# Mutating a nanobody against ribosomal protein bS6

The target is small ribosomal subunit protein bS6 from Chloroflexota.

Target sequence: MHNYELVYILQADLDEATLAATVDSIETLIKNSKGEIVKVDRWGKRHLAYPIRKMNEGYYVFISLQLNPNEVANIKRSLGYNEQVLRYLVVRVD

Starting nanobody, numbered sequentially rather than by an antibody scheme: DVQLVESGGGLVQPGGSLRLSCAASGFTFSDYAMGWFRQAPGKEREFIGAISSSGGRTYYAVSEKGRFTISRDNSKNTLYLQMNSLRPEDTAVYYCAAGPDIRDLLYESDDIYWGQGTLVTVSS

Predicted complex (target, then binder):
Amino acid sequence: MHNYELVYILQADLDEATLAATVDSIETLIKNSKGEIVKVDRWGKRHLAYPIRKMNEGYYVFISLQLNPNEVANIKRSLGYNEQVLRYLVVRVD
Amino acid sequence: DVQLVESGGGLVQPGGSLRLSCAASGFTFSDYAMGWFRQAPGKEREFIGAISSSGGRTYYAVSEKGRFTISRDNSKNTLYLQMNSLRPEDTAVYYCAAGPDIRDLLYESDDIYWGQGTLVTVSS
């Protein structure tokens, strides 16, 4: 088990129900991968450093988690298939 | 005035090593998290790693599989990036960045200060 930070950016124009469902699905993905969520911080809508899909804003979520390194590829893959996710970054914490 | 000045870039052969430095001035260095980013021609800027203000915690993009080591010397107001086993795909402009917190670096907030970059070229 290693410590990770996950940053993901959702489309800013999601309705509240879709936003909540997406956040829940990503947390469920982590738990199903036997990960432990330490903290979830919703930073909310922020201006993007550069446009993604012609959007200038995104909804930012940070998760501090513990995860087996063998599961990182699966987490990344699942995030990449999520159409609501504009961008993600997985960071190992030492 | 805040300044971040990268140095140590240049031409290196594949398999080689390079140590980048970032000299900081104009702010209290020990109060800031520091990070390294890079941008290859035609690509988006890519997070490499970051280090907490005290140096007690380091963060690396998972794609950086142990070839790079970030460190800082708060007595010299300097951030370092040791790059080993360099490959042609590591060719990029490398940027030093300073943020009030690690998370500012992770999402590239408006509160980040950026250096002007140093070019690293790894020729095959």

Every structure and outcome here comes from computation, not from laboratory measurement.

## Variant 1: R57→T/T58→R

The CDR2 pair R57→T/T58→R is predicted to improve binding over the starting design and becomes the baseline, the design on which further mutations are made. Binder position 57 only grazes target V93 and D94 before and after, and position 58 keeps its backbone hydrogen bond to target D94. Elsewhere, binder Y60 gains packing against target D94, while binder E44 loses its contacts with target Y50 and binder V62 its backbone bond to target V90. These mixed changes do not clearly explain the gain.

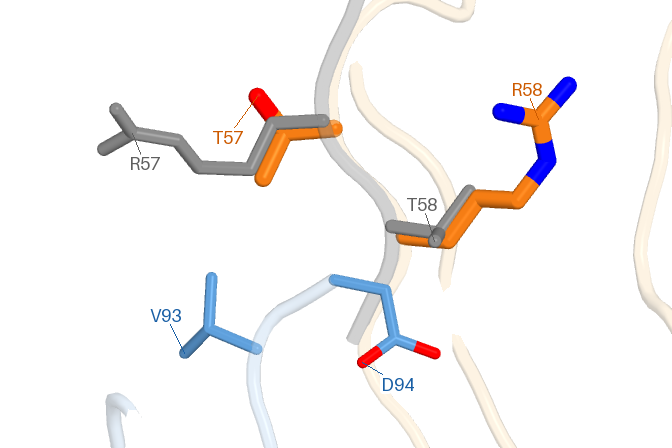
R57→T/T58→R near target V93 and D94, with old side chains in gray, new ones in orange and target residues in blue. These views use one predicted model apiece and draw its polar contacts as dashes; the text follows the consensus of the predictions, so the two can differ.

## Variant 2: T57→K/L106→N

T57→K/L106→N is predicted to be severely damaging and is dropped. In CDR3, binder L106 packs against target V91, whereas asparagine only brushes target E5, L89 and V91. Binder K57 has no steady contact. Lost hydrophobic packing is a plausible cause, though the two mutations are not separated.

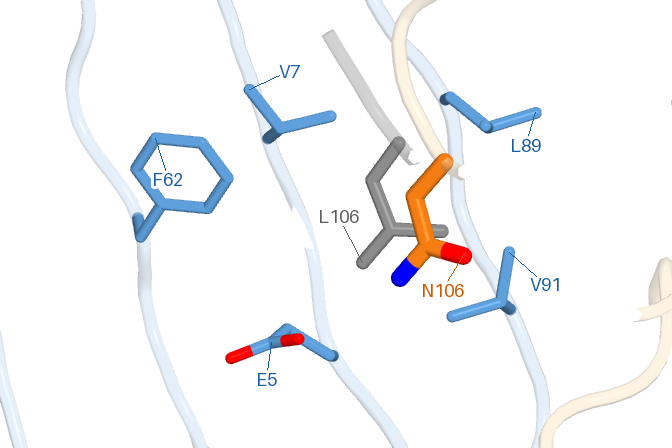
L106→N among target E5, V7, F62, L89 and V91.

## Variant 3: Y107→I

The calculation favors Y107→I, which joins the baseline. Both side chains at this CDR3 position lie against target W43, Y60 and F62. The smaller, branched isoleucine may fit this aromatic patch more comfortably, but the unchanged partners leave the reason open.

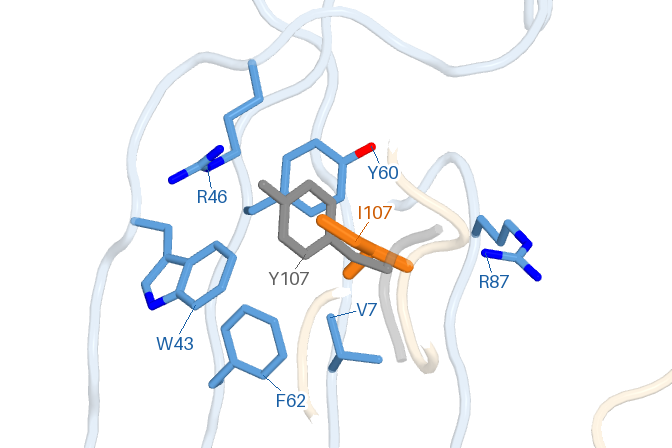
Y107→I beside target W43, Y60 and F62.

## Variant 4: R58→K/L106→F

R58→K/L106→F is predicted to be tolerated without benefit, so the baseline stays. Binder K58 keeps the backbone bond to target D94 but lacks the salt bridge that arginine makes with it in the current baseline. Binder F106 packs against target E5 and V91, where leucine meets L89 and V91. The contacts appear to be traded with little net effect.

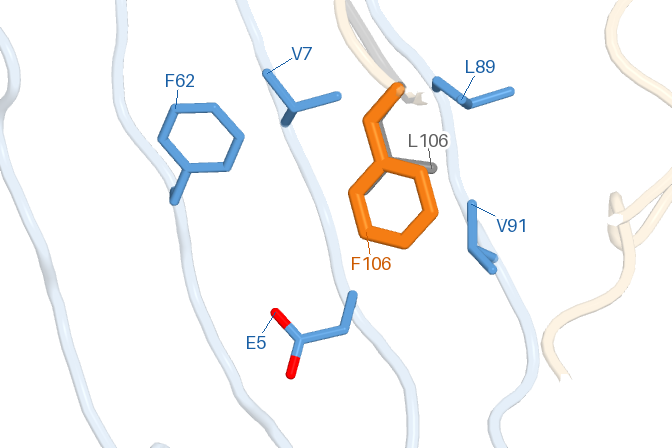
L106→F with target E5, L89 and V91 nearby.

## Variant 5: T57→D

T57→D leaves predicted binding about the same and is not kept. Binder T57 only skims target V93, and aspartate finds no steady partner. A side chain so loosely engaged can probably take a negative charge at little cost.

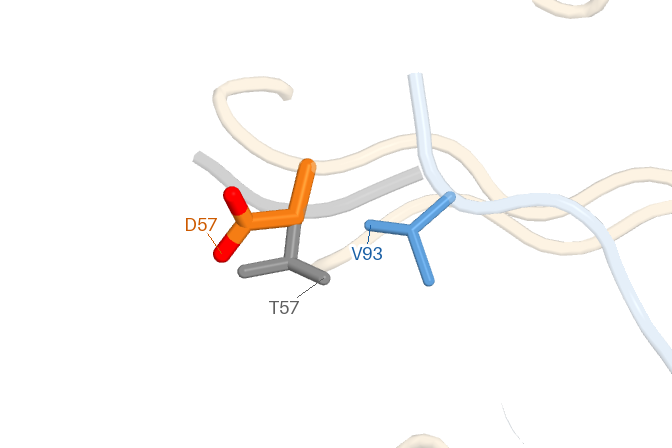
T57→D next to target V93.

## Variant 6: L106→Y/I112→V

With L106→Y/I112→V, the nanobody is expected to be a stronger binder, and both mutations are carried forward. Binder Y106 retains leucine's packing against target L89 and V91, adds target F62 and E5, and hydrogen bonds to E5. Tyrosine suits such a mixed surface, since its ring can cover nonpolar side chains while its hydroxyl meets a carboxylate.

Binder E44 also regains target Y50, and binder V62 its backbone bond to target V90, although a few other contacts lapse. Position 112 in CDR3 has no steady target contact either way. The tyrosine is therefore the likelier contributor, but it is not tested alone.

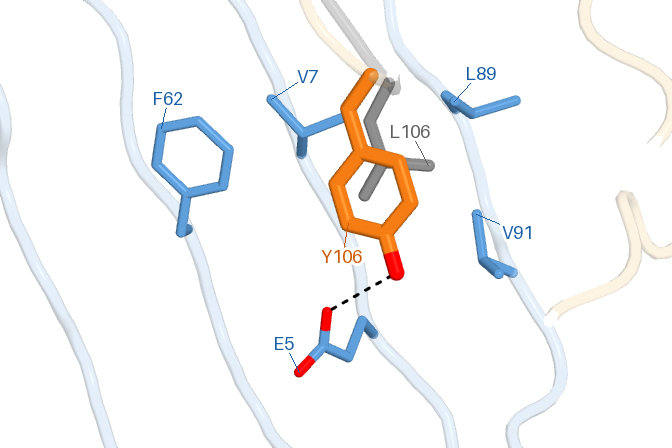
L106→Y amid target E5, F62, L89 and V91.

## Variant 7: G56→R/R58→Y

G56→R/R58→Y is predicted to impair binding and is set aside. In CDR2, position 56 remains at the fringe of target D94, and position 58 keeps its backbone bond to that residue. Farther off, binder E44 loses target Y50 and binder F47 loses target L89, while binder Y59 gains a hydrogen bond to target E5. The cost may lie in those lost framework contacts.

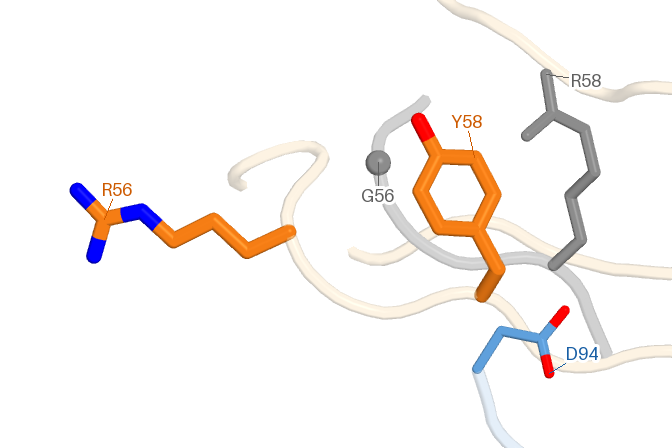
G56→R/R58→Y beside target D94.

## Variant 8: R58→Y/Y59→L

The calculation strongly disfavors R58→Y/Y59→L, and the baseline holds. Binder position 58 still bonds to the backbone of target D94, and leucine, like the tyrosine at binder position 59, rests on target V91 and V93. However, binder V62 loses its packing against target K76 and its backbone bond to target V90. The pair may seat this stretch of the binder less well along the target strand.

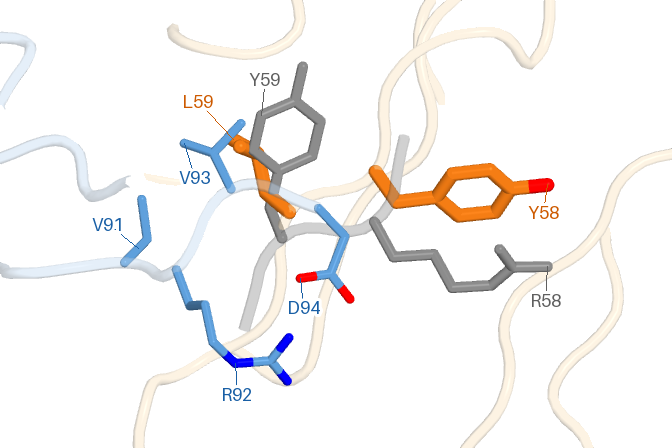
R58→Y/Y59→L along target V91, R92, V93 and D94.

## Variant 9: Y59→L/Y106→W

Y59→L/Y106→W is expected to give a much weaker binder and is discarded. Binder L59 again meets target V91 and V93. Binder W106 keeps tyrosine's packing partners and adds target L6 and V7, but loses the hydrogen bond to target E5. Touching more residues is evidently no guarantee of improvement. Y59→L is shared with variant 8 and so comes under suspicion, though the bulky tryptophan could also contribute.

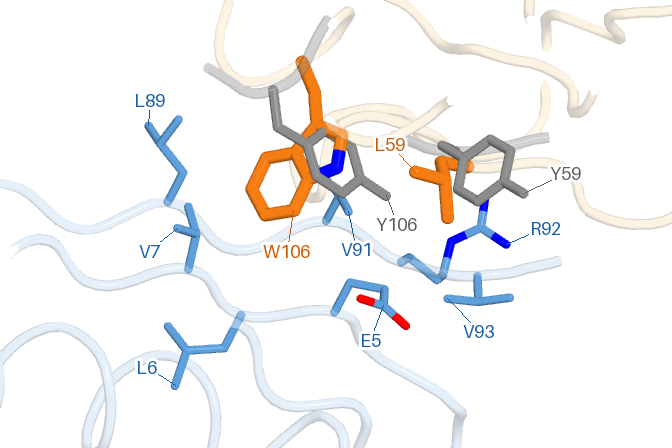
Y59→L/Y106→W with target E5, L6, V7, L89, V91 and V93.

## Variant 10: Y59→L/R103→I

Y59→L/R103→I is predicted to impair binding greatly and is not adopted. In the baseline, R103 of CDR3 forms a salt bridge with target D41 and lies against target W43 and F62, while binder Y59 covers target V91 and V93. The variant cannot be placed reliably on the target, so its contacts are unknown. Isoleucine cannot form the salt bridge, but Y59→L may share the blame.

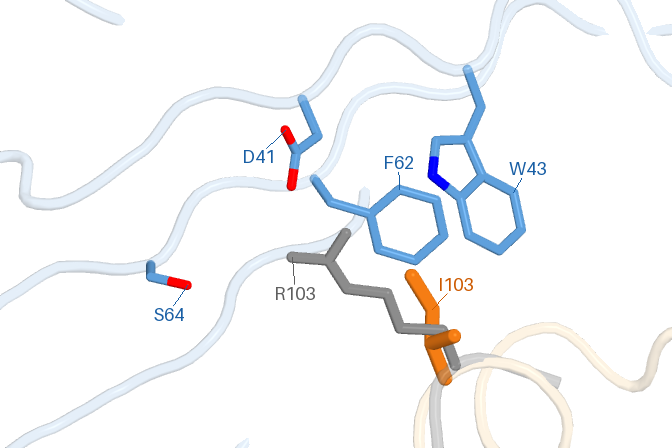
R103→I near target D41, W43 and F62, with the variant laid onto the baseline pose.

## Variant 11: T57→R/I107→Y

Restoring two starting residues with T57→R/I107→Y is predicted to be damaging, so T57 and I107 remain. Binder position 57 still only grazes target V93 and D94. Binder Y107 packs against target W43 and Y60 but lacks isoleucine's contact with target F62. This agrees with variant 3, where the preference for isoleucine appears on its own.

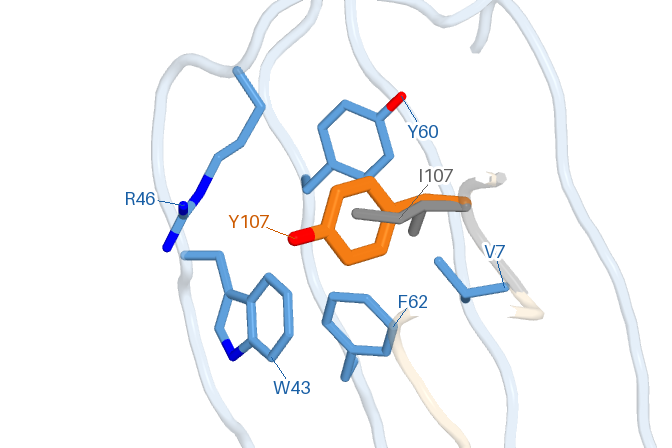
I107→Y facing target W43, Y60 and F62.

## Variant 12: R103→D

R103→D alone is strongly disfavored by the calculation and is rejected. No reliable binding arrangement emerges. Aspartate would bring a negative charge toward target D41, arginine's salt-bridge partner, and it lacks the long side chain that lies on target W43 and F62. This variant isolates the importance of binder position 103, though it cannot separate charge from packing.

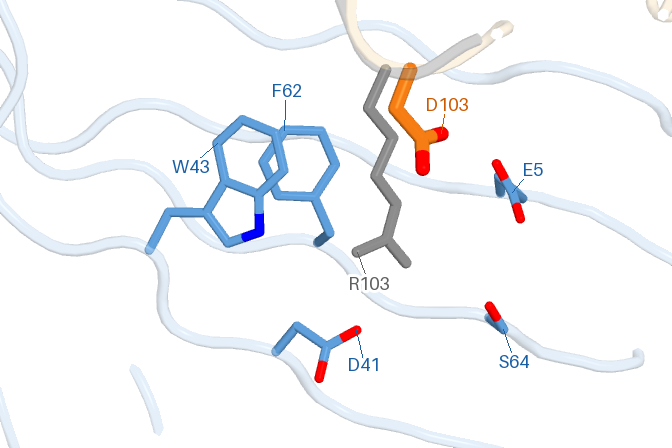
R103→D near target E5, D41, W43 and F62, with the variant superposed on the baseline pose.

## Variant 13: T57→M/Y106→N

A much weaker binder is expected from T57→M/Y106→N, and neither mutation is kept. Binder M57 is as peripheral as threonine. Binder N106 retains only target L89, giving up the hydrogen bond to target E5 and the packing against E5, F62 and V91. As in variant 2, asparagine seems too short and polar for this site.

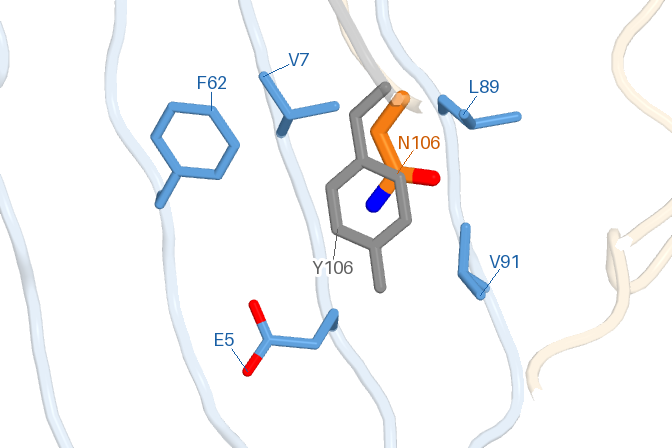
Y106→N among target E5, F62, L89 and V91.

## Variant 14: Y106→Q/I107→P

Y106→Q/I107→P is predicted to be highly damaging, leaving the baseline unchanged. The modelled placement is too uncertain to assign contacts. Glutamine removes the ring that covers target F62, L89 and V91, while proline replaces the isoleucine on the target's aromatic patch and restricts the CDR3 backbone. Either change could account for the loss.

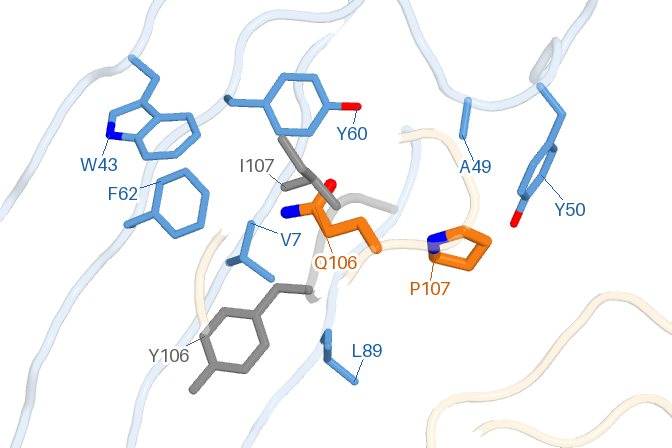
Y106→Q/I107→P laid onto the baseline pose, near target W43, Y60, F62 and L89.

## Variant 15: R103→Y/I107→W

R103→Y/I107→W is predicted to impair binding severely and is dropped. The nanobody shifts on the target. Binder Y103 hydrogen bonds to target E5 and still touches W43, but the salt bridge to target D41 is gone. Binder W107 keeps target Y60 but leaves W43 and F62 for V7, I9, R87, Y88 and L89. Framework contacts with target Y50 and L89 also disappear. The large rings apparently find new partners at the expense of a better arrangement.

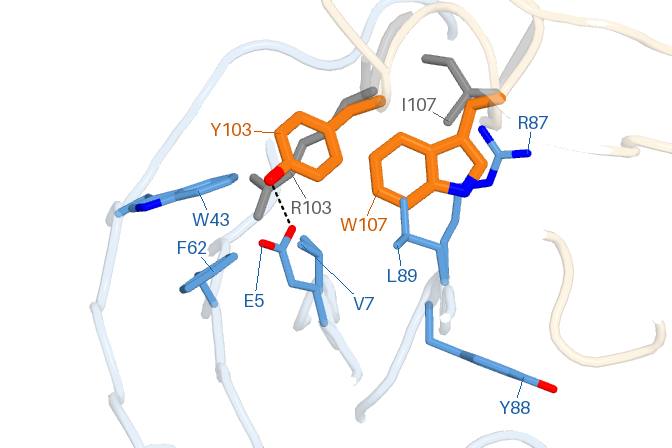
R103→Y/I107→W near target E5, V7, W43, R87 and L89, with the old binder laid onto the new pose.

## Variant 16: T57→E/Y59→E

The calculation heavily disfavors T57→E/Y59→E, so it goes no further. Binder E57 now packs against target V93. Binder E59 keeps tyrosine's partners, target V91 and V93, but brings its negative charge close to target E5. Repulsion and the loss of the aromatic ring are likely causes, although a contribution from position 57 is not excluded.

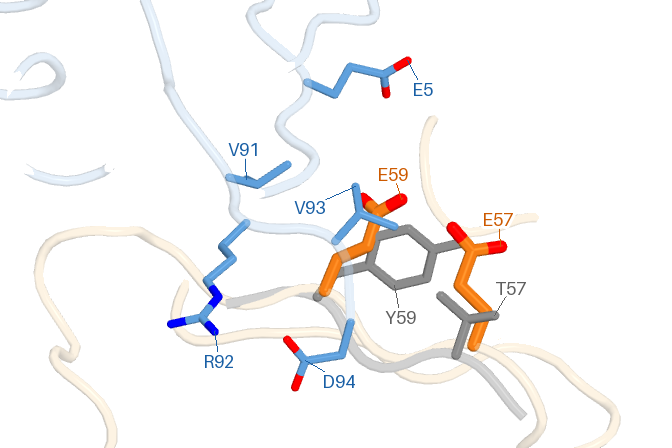
T57→E/Y59→E beside target E5, V91, V93 and D94.

## Variant 17: R58→Y

On its own, R58→Y is predicted to be damaging, and arginine stays. The backbone bond to target D94 persists, but the distant changes of variant 7 recur, including the loss of binder E44 from target Y50 and of binder F47 from target L89. A residue that binds through its backbone can still have a side-chain preference, perhaps because it influences how the whole binder sits.

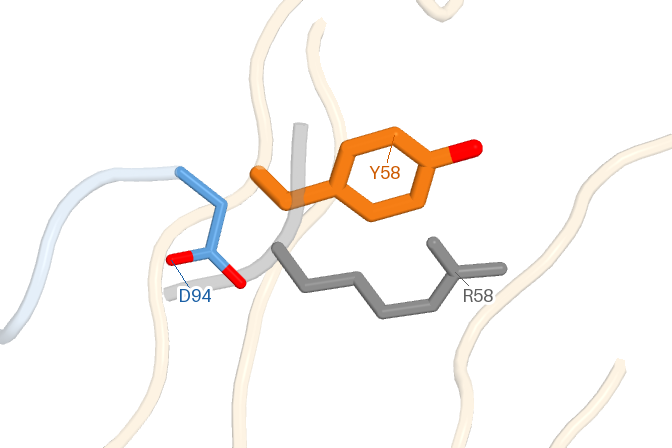
R58→Y next to target D94.

## Variant 18: I107→P/E108→D

I107→P/E108→D is expected to make a far weaker binder and is not retained. Binder P107 touches target Y60 and F62 but loses W43. Binder E108 only brushes target A49 and Y50, whereas D108 forms a salt bridge with target R87. Any benefit from that ion pair is probably outweighed by lost packing or by proline's constraint on the loop.

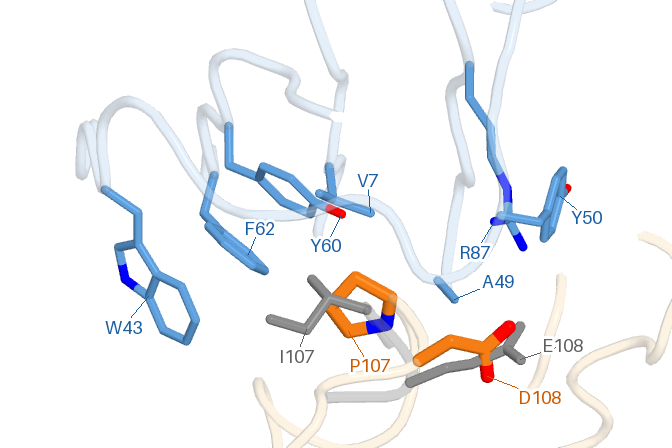
I107→P/E108→D with target W43, A49, Y50, Y60, F62 and R87.

## Variant 19: G56→R

G56→R is predicted to be tolerated, with no clear gain, and the baseline is kept. Both glycine and arginine make only marginal contact with target D94. Together with variant 17, this points to R58→Y as the source of the loss in variant 7.

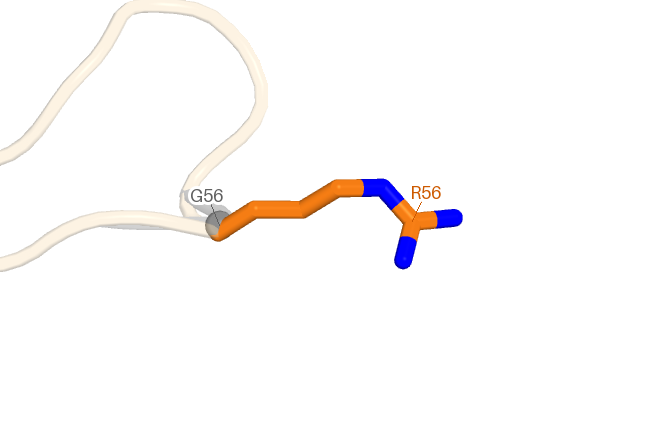
G56→R, with no target residue close enough to be drawn.

## The final design

The best design is variant 6, which carries R57→T/T58→R/L106→Y/Y107→I/I112→V relative to the start. It is expected to be a much stronger binder than the starting nanobody, and its interface is modelled with confidence.

Final sequence: DVQLVESGGGLVQPGGSLRLSCAASGFTFSDYAMGWFRQAPGKEREFIGAISSSGGTRYYAVSEKGRFTISRDNSKNTLYLQMNSLRPEDTAVYYCAAGPDIRDLYIESDDVYWGQGTLVTVSS

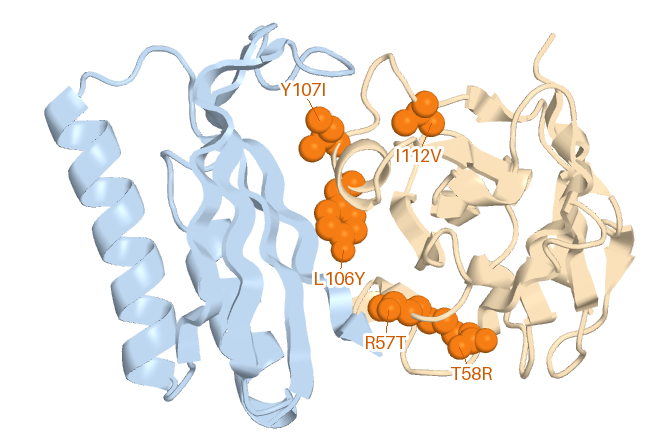
The final complex, with the target in pale blue, the binder in pale orange and side chains that differ from the start as orange spheres.

## What this target wants from a binder

The predictions favor three CDR3 side chains against the target's strands. Position 103 suits arginine, which pairs with target D41 and lies on W43 and F62. Position 106 suits tyrosine, which covers target F62, L89 and V91 while hydrogen bonding to E5. Position 107 does better with isoleucine than tyrosine against target W43, Y60 and F62.

CDR2 and the framework supply the rest. Binder R58, Y60 and V62 make backbone hydrogen bonds to target D94, R92 and V90, respectively, and the small hydrophobic V62 also packs against target Y4, V72 and K76. The aromatic binder residues F47 and Y59 together cover target L89, V91 and V93, while the acidic binder E44 engages target Y50 and R87. These framework preferences rest on contacts alone, since no variant mutates them.

The calculation disfavors aspartate at binder position 103 and tyrosine at 58. On the weaker evidence of paired mutations, it also argues against leucine or glutamate at 59, isoleucine or tyrosine at 103, asparagine, glutamine or tryptophan at 106, and proline or tryptophan at 107. Binder positions 56 and 57 lie at the margin and appear more permissive.